An antibody Fv against a Desulfobacter LSM domain-containing protein

A methionine in a loop, flanked by two acidic residues, was the most distinctive feature of this site. It belonged to an LSM domain-containing protein from Desulfobacter, and the binder was an antibody Fv. The structures, and everything said here about binding, came from computational prediction rather than measurement.

Target sequence: MTESKNIKNRIVRIKLTDGTQINGRINIFGYNRLSDLIMDRSNDFLVITEAILYKTDMENTVKHETIFLGKRYIVWAAPESGQK

Starting design: VH: DVQLQESGPSLVKPSQTLSLTCSVTGDGAGKLTISWIRKFPGNRLEYMGYVKKDGTTFYNPSLKSRISITRDTSKNQYYLDLNSVTTEDTATYYCANRYGKYWGQGTLVTVSA VL: DIVLTQSPATLSVTPGNSVSLSCRASQSISLLLHWYQQKSHESPRLLIKFAFDRNSGIPSRFSGSGSGTDFTLSINSVETEDFGMYFCQQLDKLPFTFGGGTKLEIK

This is the structural model for those sequences.
């Protein structure tokens, strides 16, 4: 069985309430832009792939192939420059 | 703010041990993982290894039998020893934190008879 | 070891023009790539963290993009202070290897 991929990837930066920054990839398929996905109240989580979590000094940087992030912990989020 | 500074001899004879010190000062200095990196003539950079706060080390396999990286936690000093040097070890040696935010000024070490 | 291939080896540019520098990895490193600038007689200066995050104090004319195996450093409107060497470094697997560098020089 062959299905078309439903992929509309965004490279994103996310700042959390505890000061952690996340760099990673989010599939926003079904939405026009990243903000529409984030503001969708029917889903409390973001799925972030190839995630890099770090703080200012980077000394305790960790990487995860996939994380599920509770939206309520986000201070701000931004797509990579030139993405919508 | 963190400052790193390399010190040690600028000239070492073949077969001797190259010994360098990285002095780390400033707020947060005691929390860093310190890496040693060298730049050969011709602009090739080589990652040599690191030592973590807890004493855990990594050594590049290309140097494993010759390299030792240690630290003195009371002085915030980090040491590179490279044994049995040859002229191919002539390079500028840097200390840096693990992810390259802070770098020392570099010290040129020439290995020559 | 992960090999990083930077191209071109030398890039000649007139100030005011824009350039792109390439770094390709021998296997996927996800977003785990840093870009450095190194001018003559200076230490490397961290420009871009984790593929696209500008380090503090880095002018907005510098930007990074890419993921996986293909990465680009872009410099919009090159200034005379930008000439020098540019290196990429992967941070996925030890040893954290560097690319061979691109020399940015005045045309």
């Amino acid at each position: 069985m062959t299905e078309s991929k439903n992929i509309k990837n965004r490279i994103v930066r996310i700042k959390l309430t505890d000061g952690t920054q996340i760099n990673g990839r989010i599939n926003i398929f079904g939405y026009n832009r990243l903000s529409d996905l984030i503001m969708d109240r029917s889903n409390d989580f973001l799925v972030i792939t190839e995630a890099i979590l770090y703080k200012t000094d980077m000394e305790n940087t960790v990487k995860h192939e996939t994380i599920f992030l509770g939206k309520r912990y986000i201070v701000w989020a931004a797509p990579e420059s030139g993405q919508k | 703010d963190v400052q790193l500074q390399e010190s040690g001899p600028s000239l070492v004879k073949p077969s001797q041990t190259l010994s360098l010190t990285c002095s780390v000062t400033g707020d947060g200095a005691g929390k860093l993982t310190i890496s040693w990196i060298r730049k050969f003539p011709g602009n090739r950079l080589e990652y040599m290894g690191y030592v973590k706060k807890d004493g855990t080390t990594f050594y590049n396999p290309s140097l494993k039998s010759r390299i030792s990286i240690t630290r003195d936690t009371s002085k915030n000093q980090y040491y590179l020893d490279l044994n049995s040097v040859t002229t191919e070890d002539t390079a500028t040696y840097y200390c840096a934190n693990r992810y390259g935010k802070y770098w020392g000024q570099g010290t040129l070490v020439t290995v020559s008879a | 070891d992960i090999v990083l291939t930077q191209s071109p080896a030398t890039l000649s540019v007139t100030p005011g023009n824009s350039v792109s520098l390439s770094c390709r990895a021998s296997q996927s490193i996800s977003l785990l790539l840093h870009w450095y600038q190194q001018k003559s007689h200076e230490s490397p200066r961290l420009l871009i963290k984790f593929a696209f995050d500008r380090n503090s104090g880095i002018p907005s004319r510098f930007s990074g993009s890419g993921s996986g195996t293909d990465f680009t450093l872009s410099i919009n409107s090159v200034e005379t202070e930008d000439f020098g060497m540019y290196f990429c470094q992967q941070l996925d697997k030890l040893p954290f290897t560097f690319g061979g560098g691109t020399k940015l020089e005045i045309k």

Numbering runs sequentially along each chain. Binder residues are marked heavy or light, and unmarked residues are the target's.

In the starting model, both chains gathered around that methionine, M58. The heavy chain held the loop from T56 to T61, while the light chain also covered strands bearing I11, R13, N23, I52, Y54 and K63. Each variant was built on the current lead, the best design so far, and compared with it.

Heavy T33I, in CDR-H1, was predicted to leave binding about the same. Isoleucine kept threonine's backbone hydrogen bond to E59, which needs no particular side chain. Heavy K31 gained a salt bridge with D57, but the starting design remained the lead.

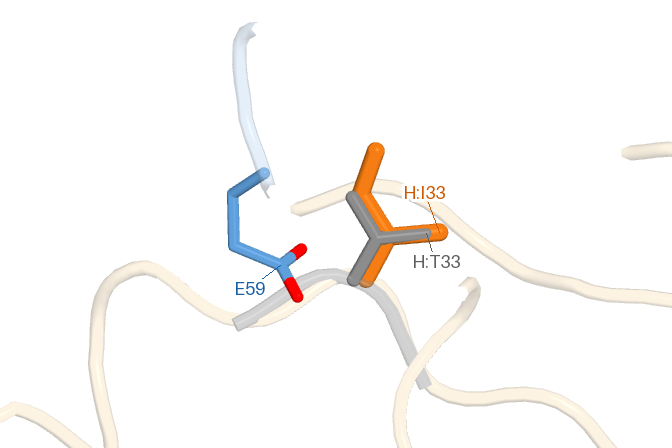
Heavy T33I beside E59, with the old side chain gray, the new one orange and target residues blue. The close-ups each come from a single predicted structure, whose polar contacts are dashed; the discussion ignores those that don't recur across predictions.

Light L32R/D92E was predicted to impair binding severely. In CDR-L1, the leucine had packed against I52 and K63; in CDR-L3, the aspartate had formed a salt bridge and backbone hydrogen bond with K63. The variant could not be placed confidently on the target. Arginine may suit a hydrophobic spot beside a lysine poorly, but neither substitution was tested alone.

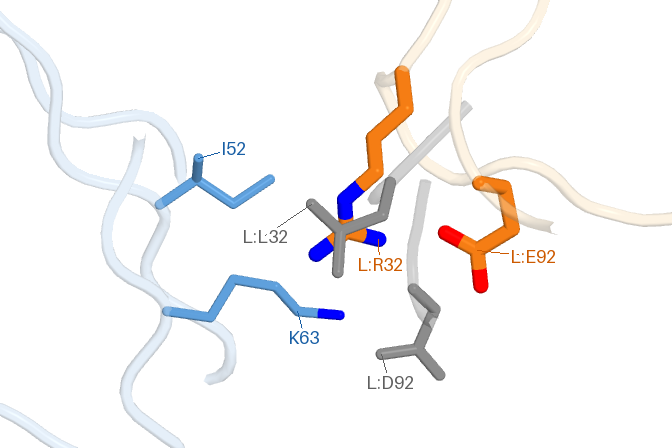
Light L32R/D92E with I52 and K63.

Heavy L32F/I34W, in CDR-H1, was predicted to improve binding and became the current lead. Leucine had touched only E59, whereas the broader phenylalanine lay against D57 too. Neither residue at heavy 34 made steady target contact. Heavy K31 paired with D57, and heavy T33 and heavy R98 gained hydrogen bonds to E59 as heavy N97 lost one. The pair plausibly gave a closer fit around the acidic loop.

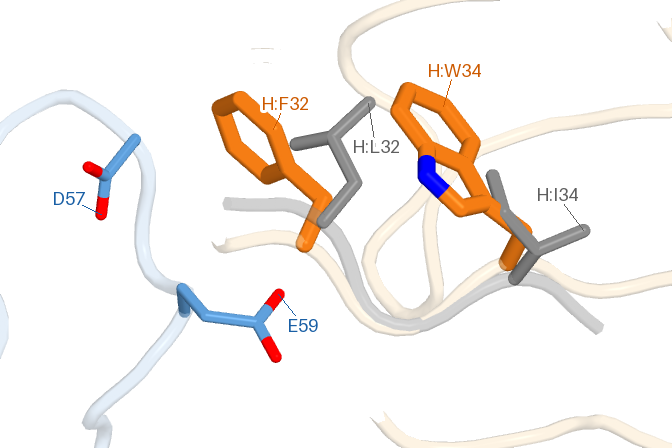
Heavy L32F/I34W with D57 and E59.

With light F50I/D53V, in CDR-L2, predicted binding fell sharply. Phenylalanine had spanned I52, Y54, M58 and T61; isoleucine packed against N23 but no longer reached T61. Valine rested against R13 and could not replace aspartate's hydrogen bond to Y54. The heavy chain also lost contacts with E59 and T61, so either substitution may have unsettled the wider interface.

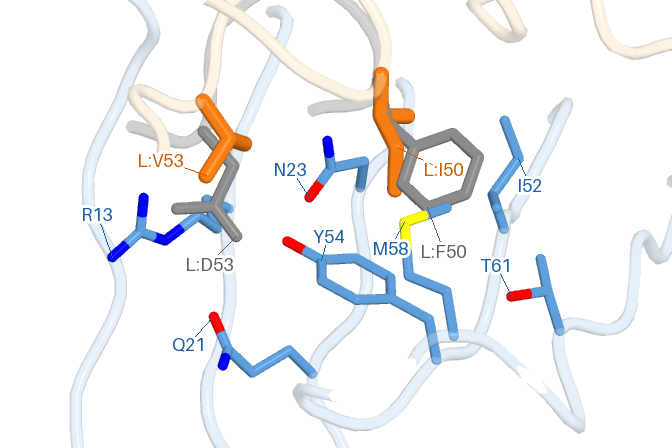
Light F50I/D53V with R13, Q21, N23, I52, Y54, M58 and T61.

Heavy F58Y, in CDR-H2, made little predicted difference to binding and was not kept. Neither ring touched the target steadily, so the added hydroxyl had no evident partner there, although heavy Y99 picked up contact with E59.

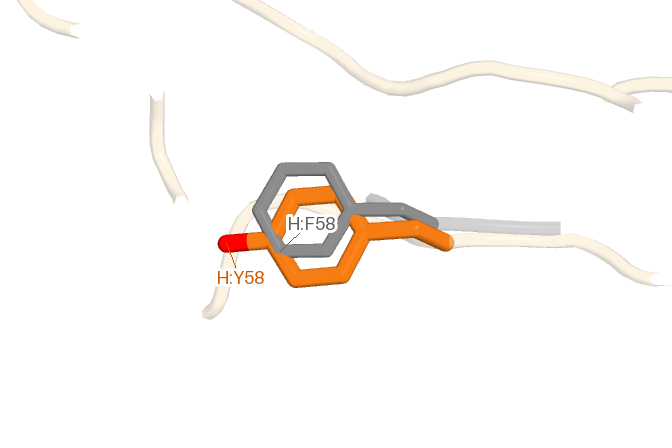
Heavy F58Y, with no target residue close enough to be drawn.

Light H34F/D92W was predicted to impair binding greatly. In CDR-L1, phenylalanine packed against M58 as histidine had. Tryptophan merely lay against K63, without aspartate's salt bridge or backbone hydrogen bond, and contacts with G24, E50 and T56 disappeared elsewhere. The lost charge pair was a plausible cause, though the phenylalanine could have contributed.

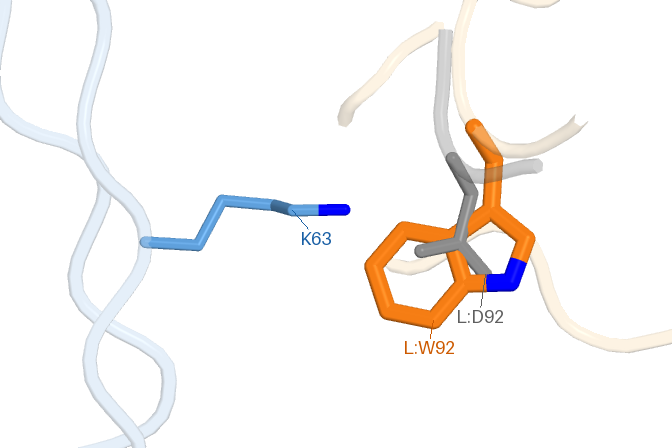
Light D92W beside K63.

Heavy R98K/K101L, in CDR-H3, was predicted to improve binding and was carried forward. Arginine had made a salt bridge with E59 and a hydrogen bond to its backbone; the new lysine made no steady contact. At heavy 101, a hydrogen bond to the T56 backbone gave way to leucine grazing T56, D57 and M58. Less positive charge near the methionine might have helped, but the contacts did not explain the gain.

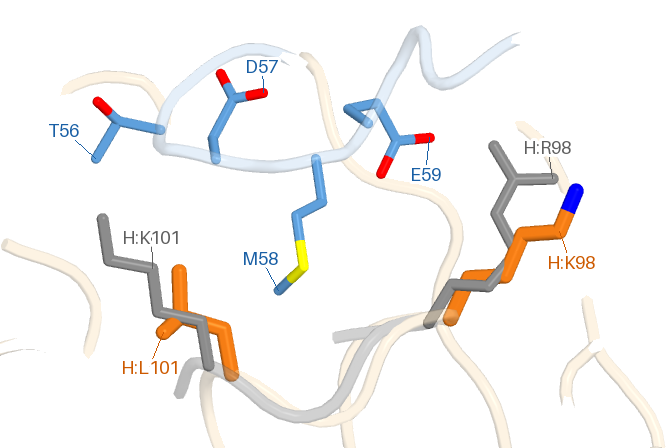
Heavy R98K/K101L with T56, D57, M58 and E59.

For light K49Q, in the framework, the prediction was impaired binding. Both side chains packed against M58, so the contacts offered no clear reason. Lysine's positive charge may have suited the acidic loop.

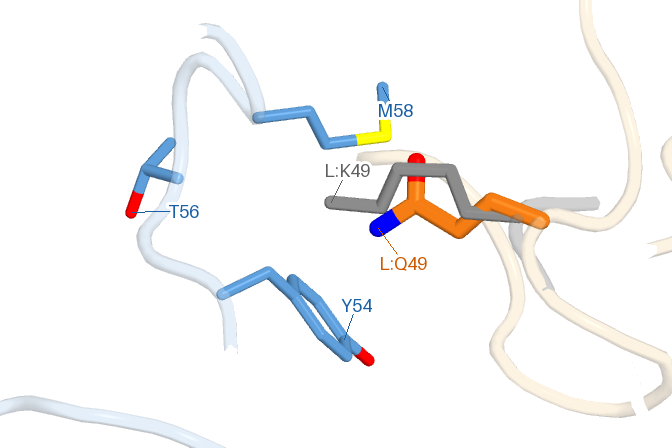
Light K49Q with Y54, T56 and M58.

Heavy T33N with light F50I brought a large predicted loss of binding. Asparagine preserved both of threonine's hydrogen bonds to E59, and heavy N97 added another. Isoleucine again touched N23 but missed T61, while heavy Y99 lost T61 and light K49 lost M58. Two poor variants sharing light F50I suggested that the ring mattered, without isolating it.

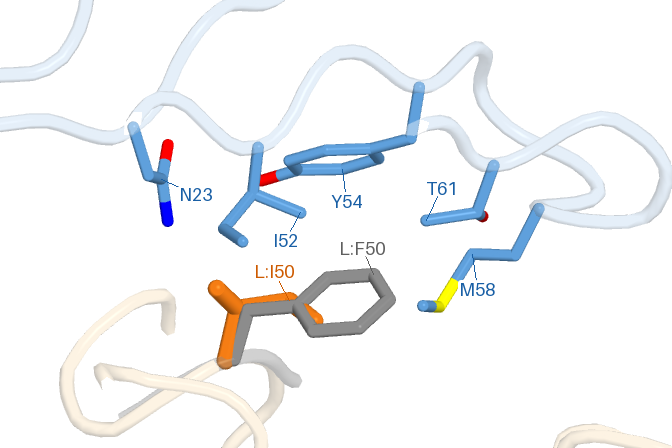
Light F50I with N23, I52, Y54, M58 and T61.

Light L31Y/L32V, in CDR-L1, was predicted to impair binding. Tyrosine kept leucine's contacts with I11 and G24, gave up N23 and reached E50 and I52, while light S30 lost E50. The shorter valine only brushed I52 and K63, where leucine had packed. The two leucines apparently fitted these strands better than one larger and one smaller side chain.

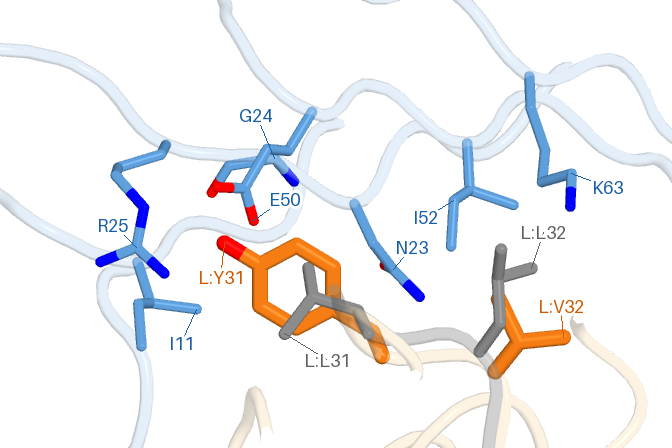
Light L31Y/L32V with I11, N23, G24, R25, E50, I52 and K63.

Predicted binding also weakened with light L32F/D53N. Phenylalanine retained leucine's contacts with I52 and K63. Asparagine hydrogen-bonded to N23 and Y54, but lacked aspartate's bond to Q21 and, being neutral, its salt bridge with R13. The missing charge may have mattered, as might the added bulk.

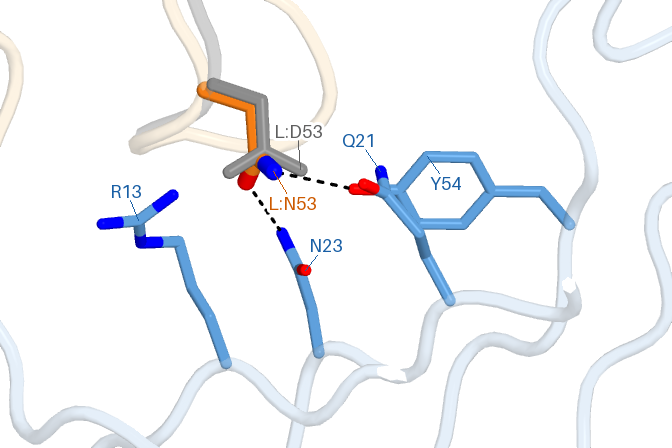
Light D53N with R13, Q21, N23 and Y54.

Heavy K31R/Y99E was predicted to impair binding substantially. Arginine maintained lysine's salt bridge with D57. In CDR-H3, tyrosine had covered M58 and T61, but glutamate reached only M58, with which light H34 lost contact. A carboxylate was probably a poor replacement for a ring so near D57 and E59, although it was not tested alone.

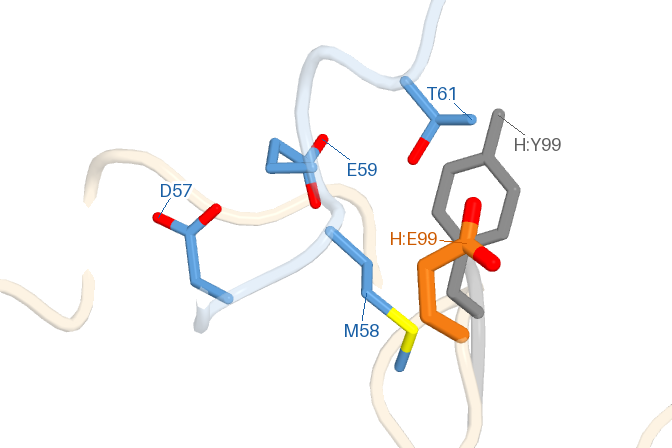
Heavy Y99E with D57, M58, E59 and T61.

Light F52L, in CDR-L2, was predicted to improve binding and became the current lead. Leucine kept phenylalanine's packing against I11 and R13 and exchanged E80 for N23. Light K49 gained contact with Y54 and light S67 with I11, though light D53 lost its hydrogen bond to Q21. The smaller side chain may have let the light chain settle closer to the strands.

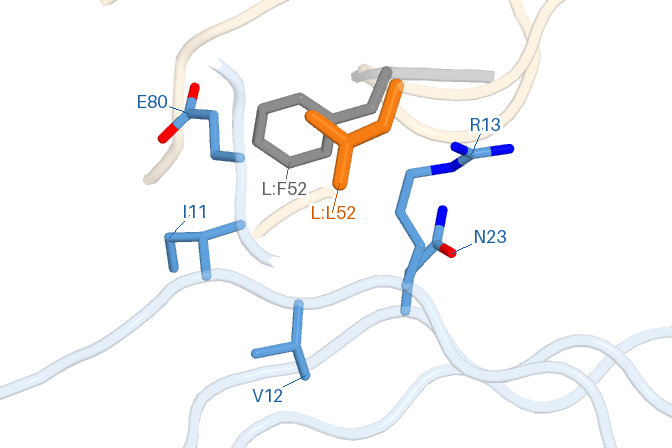
Light F52L with I11, V12, R13, N23 and E80.

Heavy N97R, in CDR-H3, impaired predicted binding. Arginine, like asparagine, scarcely touched D57. Heavy K98 gained contacts with M58 and E59, but heavy K31 lost its salt bridge and heavy Y99 left M58 and T61. The long side chain seemed to rearrange its neighbors without finding a partner itself.

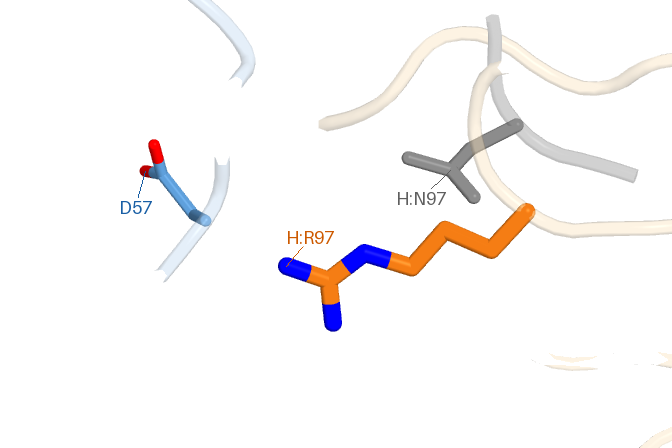
Heavy N97R beside D57.

Heavy T33I/L101F was predicted to leave binding essentially unchanged and was not adopted. Isoleucine kept the backbone hydrogen bond to E59 and replaced threonine's other bond with packing. Phenylalanine lay against Y54 and T56, where leucine had packed against D57 and M58. Heavy K31 traded its salt bridge for contacts with M58 and E59, while heavy Y99 and light H34 lost M58. Gains and losses apparently balanced.

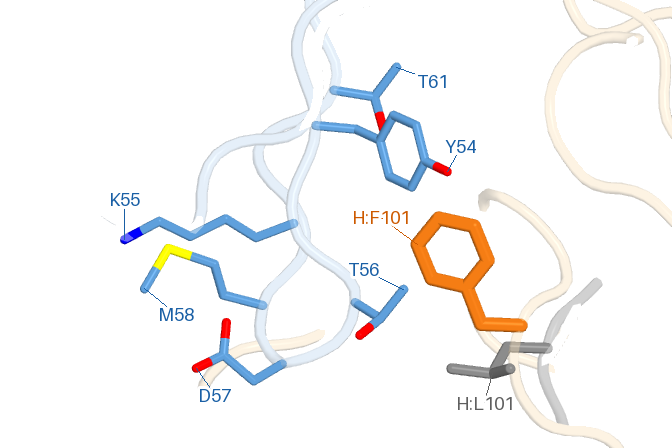
Heavy L101F with Y54, K55, T56, D57, M58 and T61.

The best design overall combined heavy L32F/I34W/R98K/K101L with light F52L. It had a confidently modelled interface and was predicted to bind far better than the start.

Final design: VH: DVQLQESGPSLVKPSQTLSLTCSVTGDGAGKFTWSWIRKFPGNRLEYMGYVKKDGTTFYNPSLKSRISITRDTSKNQYYLDLNSVTTEDTATYYCANKYGLYWGQGTLVTVSA VL: DIVLTQSPATLSVTPGNSVSLSCRASQSISLLLHWYQQKSHESPRLLIKFALDRNSGIPSRFSGSGSGTDFTLSINSVETEDFGMYFCQQLDKLPFTFGGGTKLEIK

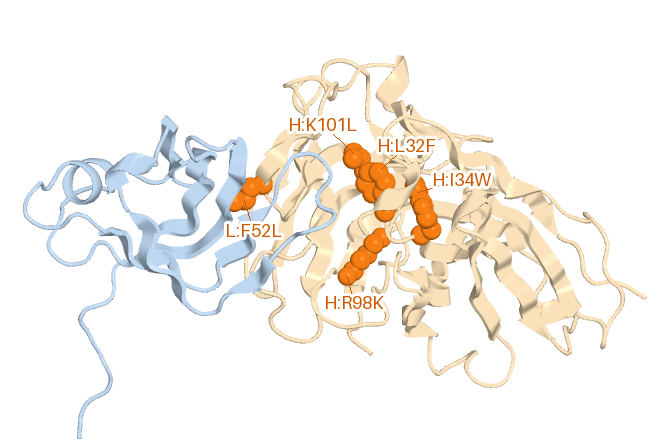
The final complex, with the target pale blue, the binder pale orange and side chains that differ from the start as orange spheres.

The predictions favored enclosing M58 with rings at heavy 99 and light 50, both also reaching T61, alongside light H34, light K49 and heavy L101. Along the acidic loop, they favored heavy F32, introduced together with heavy W34, and a backbone hydrogen bond from heavy 33, which tolerated isoleucine. On the strands, they favored leucines at light 31, 32 and 52, and aspartates at light 53 and 92 facing R13 and K63. Because many substitutions came in pairs, the clearest single preferences were leucine over phenylalanine at light 52, lysine over glutamine at light 49, and asparagine over arginine at heavy 97. More tentatively, the predictions argued against removing the rings beside M58, neutralizing either aspartate, or placing an acid at heavy 99.